Designing a minibinder against a DUF1885 domain-containing protein from Bacillaceae

Target sequence: MSLRSYIRLQNQTISIEEVQKMIDDYRQSVQKTGKQLDYSYEEKAFPYSIFTPENQGSGECLYLSSKDPDYHLIRIGIGEEPIPGMKGDLSPYIEISLERNSTFADKGKANELAKYMAKKKQGDLQLFNGRIMHFHK

Starting binder sequence: DEIRLRLRFRLRDILSFLVDRFDLGISKKEIDDIPKRIVASFPSEEELIRFFRELLKAVERRVN

Co-folded model of the target and the binder:
Amino acid sequence: MSLRSYIRLQNQTISIEEVQKMIDDYRQSVQKTGKQLDYSYEEKAFPYSIFTPENQGSGECLYLSSKDPDYHLIRIGIGEEPIPGMKGDLSPYIEISLERNSTFADKGKANELAKYMAKKKQGDLQLFNGRIMHFHK
Amino acid sequence: DEIRLRLRFRLRDILSFLVDRFDLGISKKEIDDIPKRIVASFPSEEELIRFFRELLKAVERRVN
Repeated sequence: MSLRSYIRLQNQTISIEEVQKMIDDYRQSVQKTGKQLDYSYEEKAFPYSIFTPENQGSGECLYLSSKDPDYHLIRIGIGEEPIPGMKGDLSPYIEISLERNSTFADKGKANELAKYMAKKKQGDLQLFNGRIMHFHK
Repeated sequence: DEIRLRLRFRLRDILSFLVDRFDLGISKKEIDDIPKRIVASFPSEEELIRFFRELLKAVERRVN
């Protein structure tokens, strides 16, 4: 099982601000009880804080970190890669990365975030297990 | 209460991982519902915590 997952975005553009918005939207979507403003429920359903690096790459990645011992760290960044057969053209992607000490709960949350974002952008998702999911029409 | 809710969501995230890791035919609704039912099935928090610890050991052996 790889420590990285990728969402390939064909001919779409992507910014780290759009990625952060999708993560915020996901966080809201997992809040399902009748107490919409119950911080105990929200904190347990999405136990991460979003952190943006201050320096190099500040517009290119974010971290989901947790004080909960059952979770650790998820990194989400953007990049570009050459398109085979199209000289000079680059295809953007979102990268979701786990550390070697990631927990099973981190892995589950990372998979769900990856699927959520890939569905939202209708992208090609390469899962941590190497399988490819296609969300385009 | 707090412990049950915390373990419900931890179990949910672990189940989501296992569904992907082993390609299980479990629906998105079941990923939410099964942990809720598991947590509710234990008469005490102490018994739930023991179950969770044994589950983690079993998952680690199965994955590794």

All structures here are computed rather than measured, so read every effect on binding as a prediction.

Step 1. The starting design is the first reference, and the substitution is D20→N, in the binder's first helix. D20 hydrogen-bonds to target N111 and has a backbone hydrogen bond with target R131. Taken on its own, D20→N is predicted to disfavor binding strongly. N20 only rests against N111, the backbone bond moves to target N129, and the binder shifts, with its F9 losing target Y41. Asparagine keeps aspartate's shape but not its charge, which probably matters near the target's basic K115 and R131.

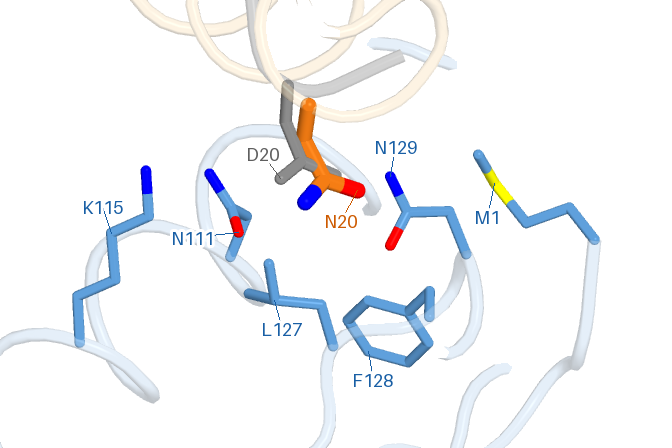
D20→N with target N111, K115 and N129, showing the old side chain in gray, the new one in orange and target residues in blue. Dashes in these pictures mark polar contacts in a single prediction; the text goes by what most predictions agree on, which may be fewer bonds.

Step 2. I31→K changes a residue in the binder's second helix that only grazes target E112. The predicted effect is improved engagement of the target, and this variant becomes the reference. K31 forms a salt bridge with E112, though it also lies near the target's positive K115. Elsewhere, binder R8, S16 and F52 gain contacts with target Y41, G108 and D70, respectively, and binder R12 and D13 are no longer close to like charges. The gain plausibly comes from giving E112 a charged partner, which isoleucine cannot be.

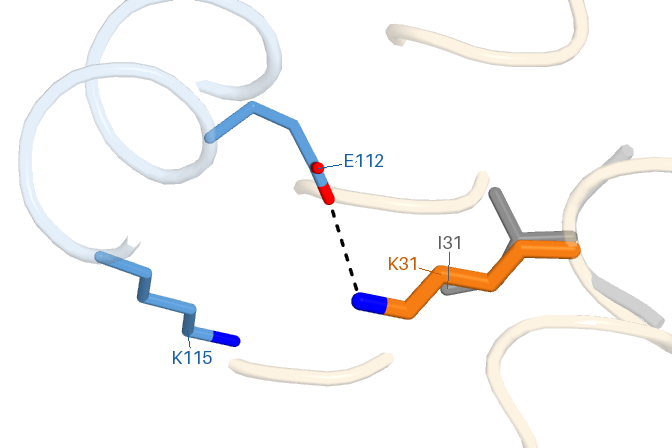
I31→K with target E112 and K115.

Step 3. S16→R replaces a first-helix serine that sits against target G108 and E112 and hydrogen-bonds to the latter. Predicted affinity falls far below that of the reference, and the variant has no reliable placement on the target. Arginine could in principle pair with E112, but the helices meet closely at G108, probably leaving too little room for it.

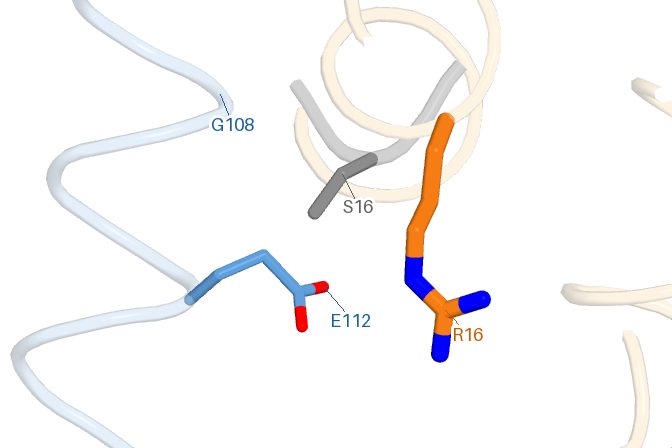
S16→R overlaid on the reference pose, with target G108 and E112.

Step 4. I3→V shortens a side chain near the start of the binder's first helix that has no consistent contact with the target. The binder with I3→V is expected to bind about as well as the reference, which stays in place. V3 is also out of contact, so the missing methyl group likely matters little, although the backbone bond between binder D20 and target R131 drops out.

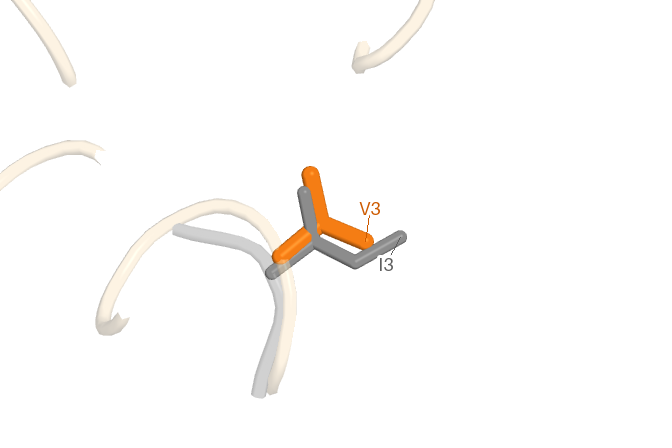
I3→V, with no target residue near enough to be drawn.

Step 5. F9→M exchanges a first-helix aromatic ring that nestles against target Y41, K44 and A45. By itself, the substitution appears in the model to disfavor binding heavily, and no dependable pose emerges. Methionine is hydrophobic too, but its narrow, flexible chain probably cannot cover this patch as a flat, rigid ring does.

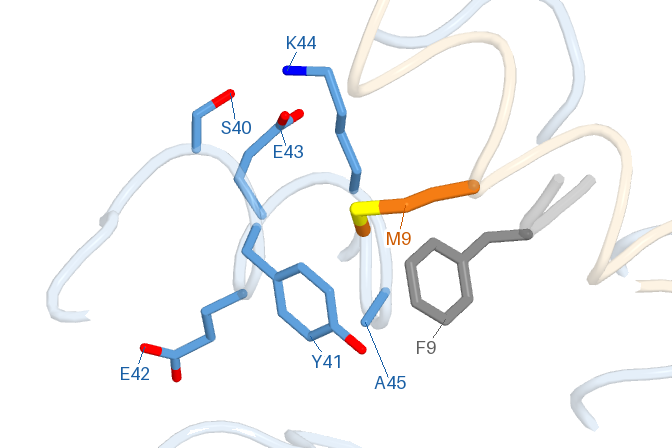
F9→M overlaid on the reference pose, with target Y41, K44 and A45.

Step 6. D13→Q acts on the middle of the binder's first helix. D13 hydrogen-bonds to target Y71, forms a salt bridge with target K109, and lies against both of them and A105. Modelled engagement is sharply reduced relative to the reference, with no trustworthy binding geometry. Glutamine can still make hydrogen bonds, but it is longer and uncharged, and either difference could be responsible.

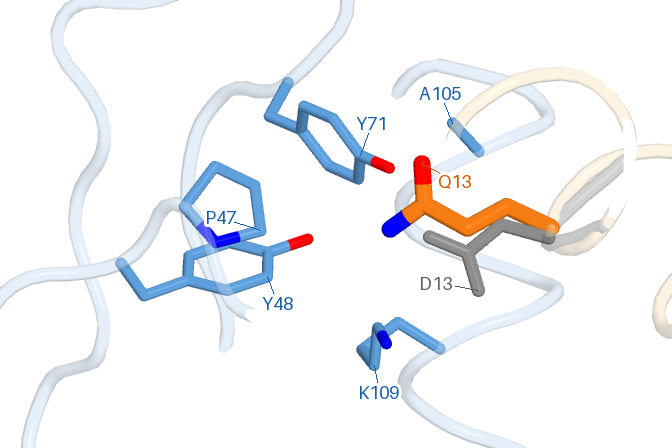
D13→Q overlaid on the reference pose, with target Y71, A105 and K109.

Step 7. D13→E adds one methylene group to the same aspartate while keeping the charge that pairs with target K109. Computed affinity is greatly diminished, and the binder's position is uncertain. Charge alone is evidently not enough. The carboxylate probably has to sit at aspartate's exact reach to meet both Y71 and K109.

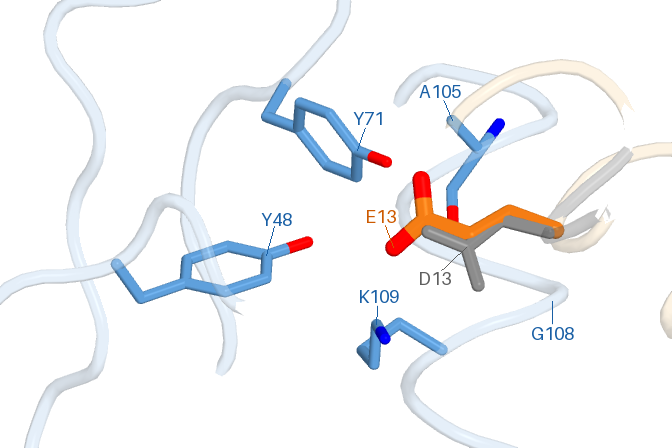
D13→E overlaid on the reference pose, with target Y71, A105 and K109.

Step 8. D13→L puts a branched hydrophobic group where the aspartate meets target Y71, A105 and K109. This binder is predicted to be much weaker than the reference and finds no convincing pose. Leucine roughly resembles aspartate in outline, but it would likely crowd the tyrosine hydroxyl and lysine amine while bonding to neither.

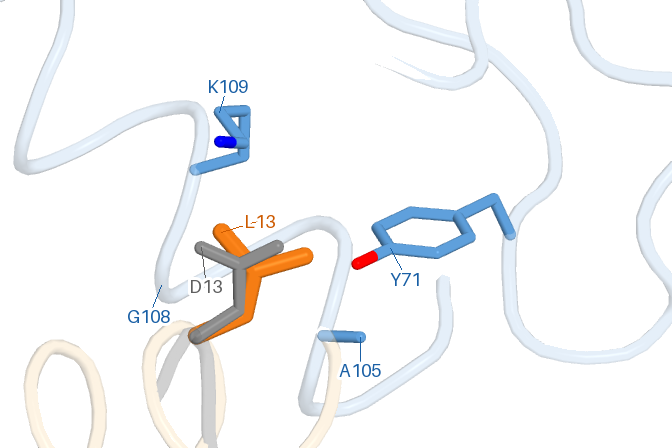
D13→L overlaid on the reference pose, with target Y71, A105 and K109.

Step 9. E2→L alters the tip of the binder's first helix, where glutamate lies against target K44. On its own, it is predicted to work strongly against binding, leaving the complex poorly defined. Leucine cannot complement the lysine's charge, and it removes an acid that may stabilize the helix's N-terminal end. Still, the single light contact does not fully explain so large an effect.

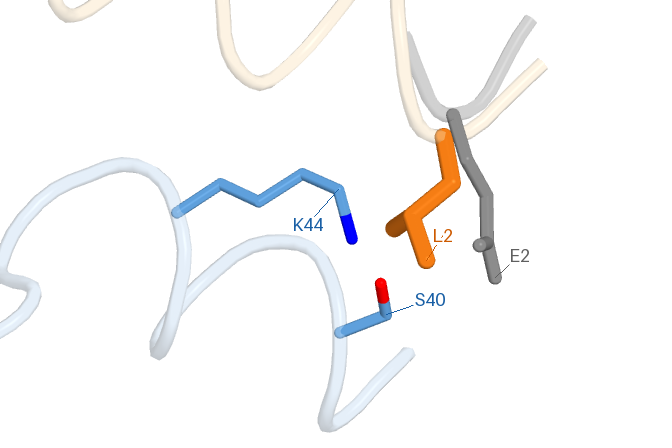
E2→L overlaid on the reference pose, with target S40 and K44.

Step 10. D13→R reverses the charge of the binder residue that bonds to target Y71 and K109. Predicted engagement drops steeply, with no credible arrangement of the two proteins. Arginine would bring both bulk and a positive charge up against K109. Together, glutamine, glutamate, leucine and arginine suggest that this site needs a side chain that is both short and acidic.

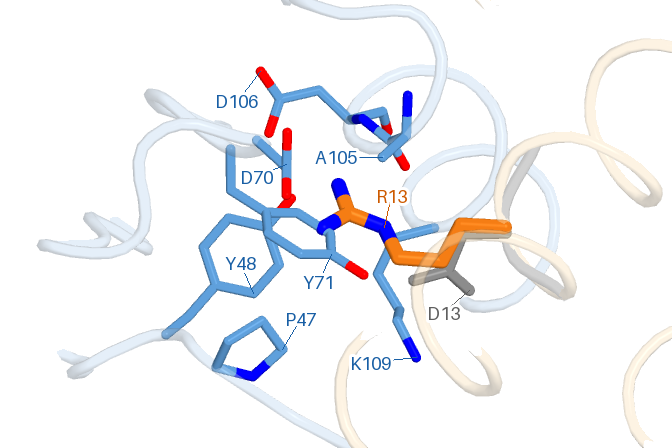
D13→R overlaid on the reference pose, with target Y71, A105 and K109.

Step 11. D23→A trims a residue in the loop after the binder's first helix, where aspartate forms a salt bridge with R131 on a target strand. Expected affinity is far below the reference's, and the model cannot place the binder with confidence. Alanine offers R131 no charge, so the salt bridge may help hold down this end of the interface.

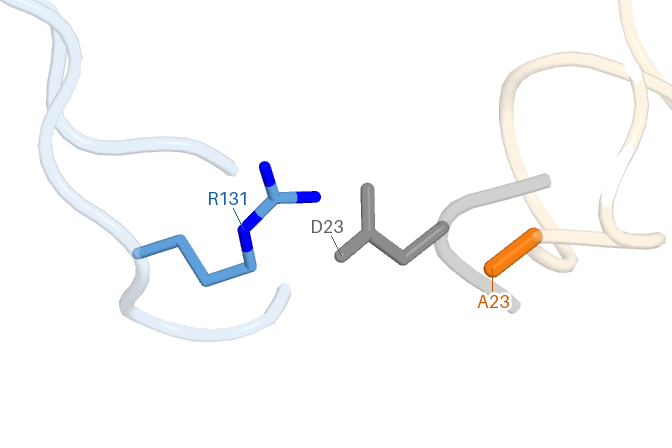
D23→A overlaid on the reference pose, with target R131.

Step 12. R6→Q replaces a first-helix arginine that runs along target K44 and forms a salt bridge with target D68. The resulting binder is modelled as much weaker than the reference, without a well-defined pose. Glutamine is shorter and neutral, so it probably lacks the reach and charge needed to engage the acidic loop carrying D68 and D70.

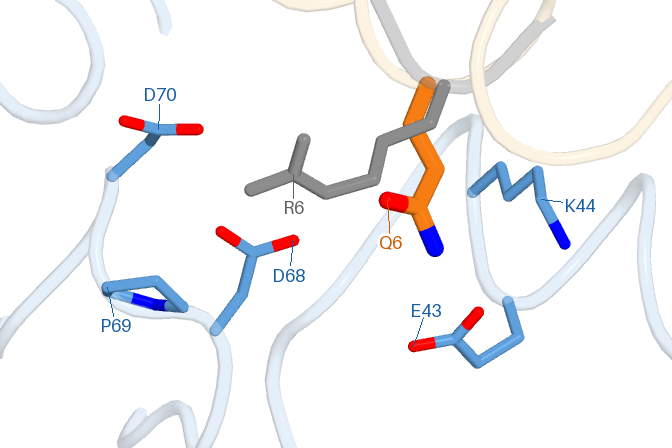
R6→Q overlaid on the reference pose, with target K44, D68 and D70.

Step 13. S16→R and F52→Y are made together. Binder S16 touches target G108 and E112, while F52, in the binder's third helix, rests against target D70. Taken as a pair, they are predicted to disfavor binding strongly, and no reliable complex results. S16→R had this effect alone in step 3, so crowding at position 16 could account for it, and little can be inferred about the tyrosine.

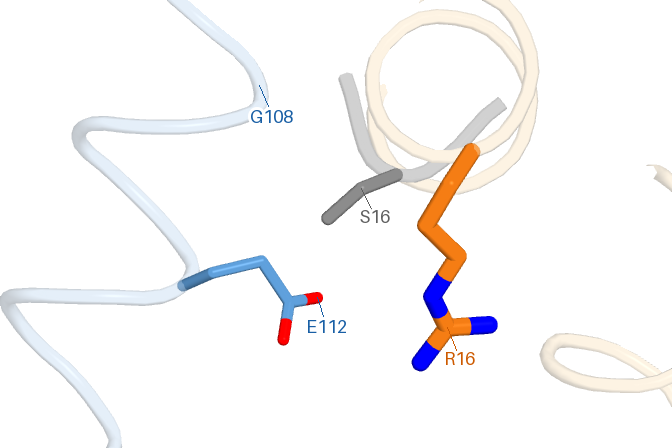
S16→R overlaid on the reference pose, with target G108 and E112.

Step 14. R21→E reverses a charge near the end of the binder's first helix, where arginine has no steady partner on the target. Computed engagement improves, and this variant, which retains K31, becomes the reference. E21 touches target M1 and hydrogen-bonds to target N129, while binder D20 gains contact with K115 and gives up its bond to N111. The binder's R8 also loses its bond to Y41, and its S16 loses contact with G108. The likely benefit is a new hydrogen bond, along with a charge better suited to the neighborhood of target K115 and R131.

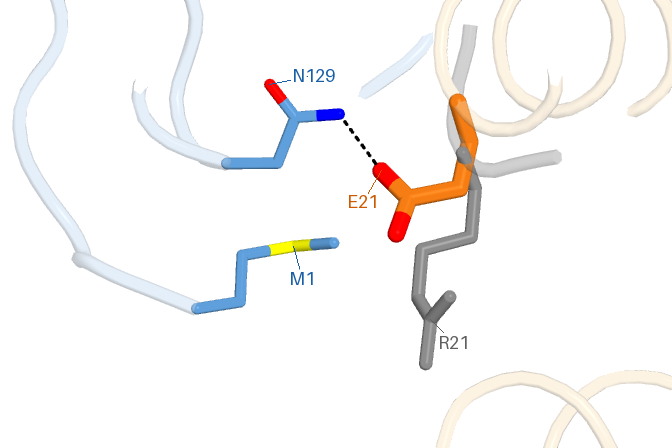
R21→E with target M1 and N129.

Step 15. G25→K adds a side chain in the loop between the binder's first two helices, where glycine makes no lasting contact with the target. Predicted affinity stays about level, and the substitution is not carried forward. K25 finds no partner either and presumably points into solvent.

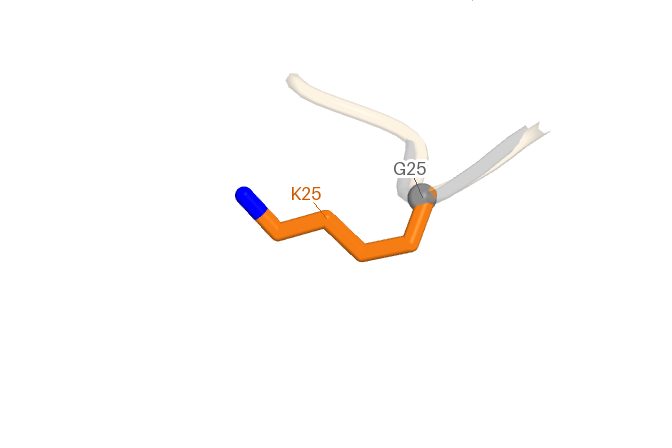
G25→K, with no target residue near enough to be drawn.

Step 16. F52→Y is now made alone, adding a hydroxyl to a third-helix ring that has no consistent target contact in the current reference. The binder with F52→Y is predicted to be comparable to the reference, which is kept. Y52 does hydrogen-bond to target D70. The bond may bring little net gain because both groups must give up interactions with water to form it.

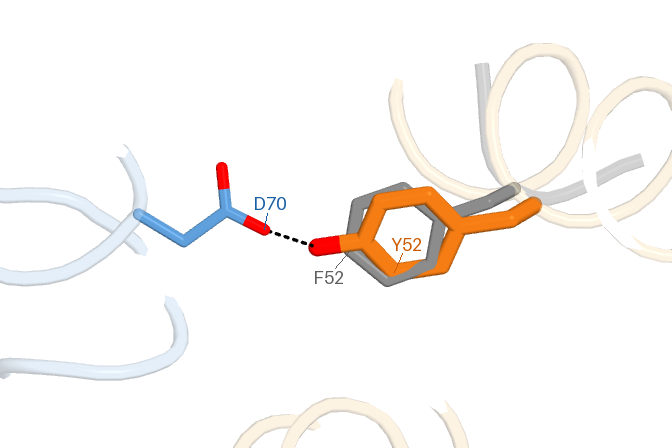
F52→Y with target D70.

Step 17. I14→V is combined with F52→Y. Binder I14, in the first helix, sits against target F104 and A105, while F52 has no regular partner. Together, the substitutions are predicted to favor binding, and both enter the reference. V14 keeps the contacts with F104 and A105, and Y52 now lies against D70 as well as hydrogen-bonding to it. Since F52→Y alone changed little, valine seems to contribute, perhaps by letting the helices settle closer to the target. I14→V is never tested alone, however, so the gain may require both.

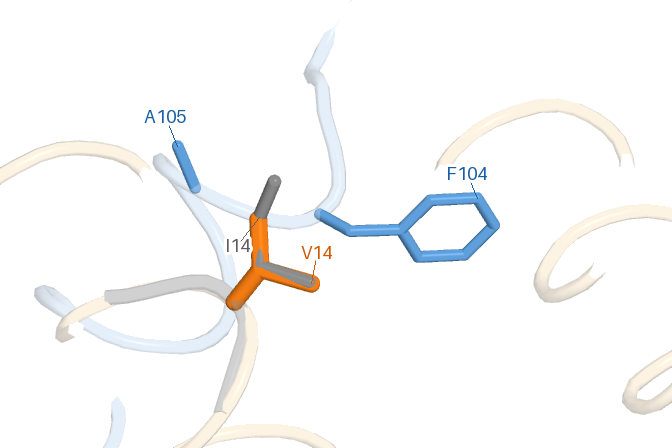
I14→V with target F104 and A105.

Step 18. R10→K swaps one basic residue for another in the binder's first helix. R10 forms salt bridges with target D68 and D70 and lies against D70 and Y71. Modelled engagement is comparable to that of the reference, so arginine stays. K10 preserves all these contacts, suggesting that either long, positive side chain can serve. Elsewhere, binder E2 loses a hydrogen bond to target S40, R6 its salt bridge with D68, and D13 its packing against Y71, at little apparent cost.

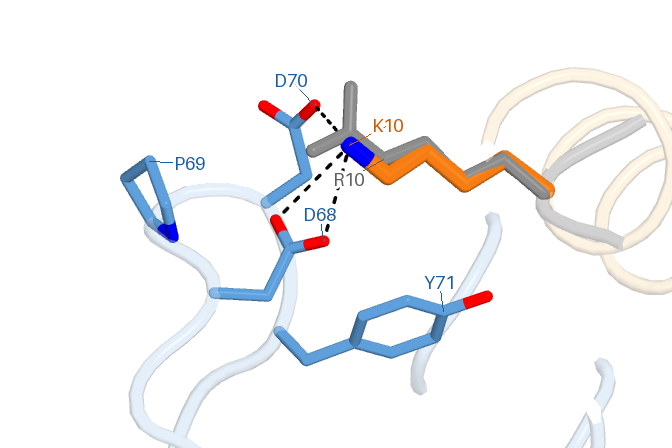
R10→K with target D68, D70 and Y71.

The best design overall is the reference from step 17, carrying I14→V, R21→E, I31→K and F52→Y. It is predicted to bind far better than the starting design, through a confidently modelled interface.

Final binder sequence: DEIRLRLRFRLRDVLSFLVDEFDLGISKKEKDDIPKRIVASFPSEEELIRFYRELLKAVERRVN

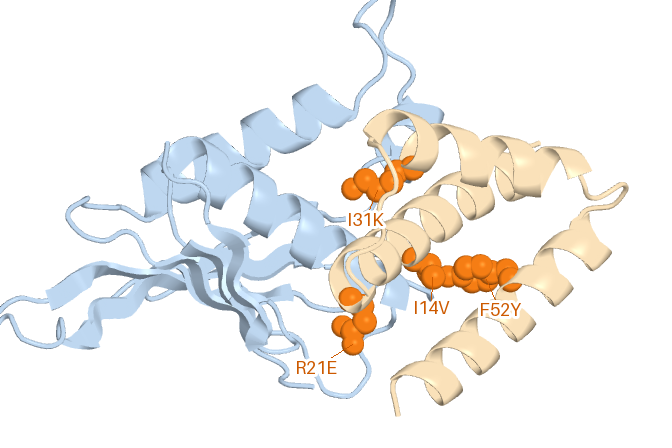
The whole final complex, with the target in pale blue, the binder in pale orange and the side chains that differ from the start as orange spheres.

For this target, the predictions favor a binder whose first helix carries most of the interface and matches the changing charge along its path. At one end, they favor an acid at binder position 2 beside target K44, an aromatic ring at 9 against Y41, K44 and A45, and long basic side chains at 6 and 10 facing the D68 and D70 loop. In the middle, they favor aspartate specifically at 13, between target Y71 and K109, and a small polar residue at 16. At the far end, they favor acids at 20, 21 and 23, facing target K115, N129 and R131.

The other helices add support through lysine at binder position 31, opposite target E112, and tyrosine at 52, whose predicted benefit appears only alongside valine at 14. That valine joins binder F17, V59, E60 and V63 around target F104, although those four positions are untested. Positions 3 and 25 lie off the interface and tolerate the substitutions tried.

The predictions argue against removing the charges at binder positions 2, 6, 20 or 23, trading the ring at 9 for a flexible chain, putting a bulky residue at 16, or replacing the aspartate at 13, even with glutamate.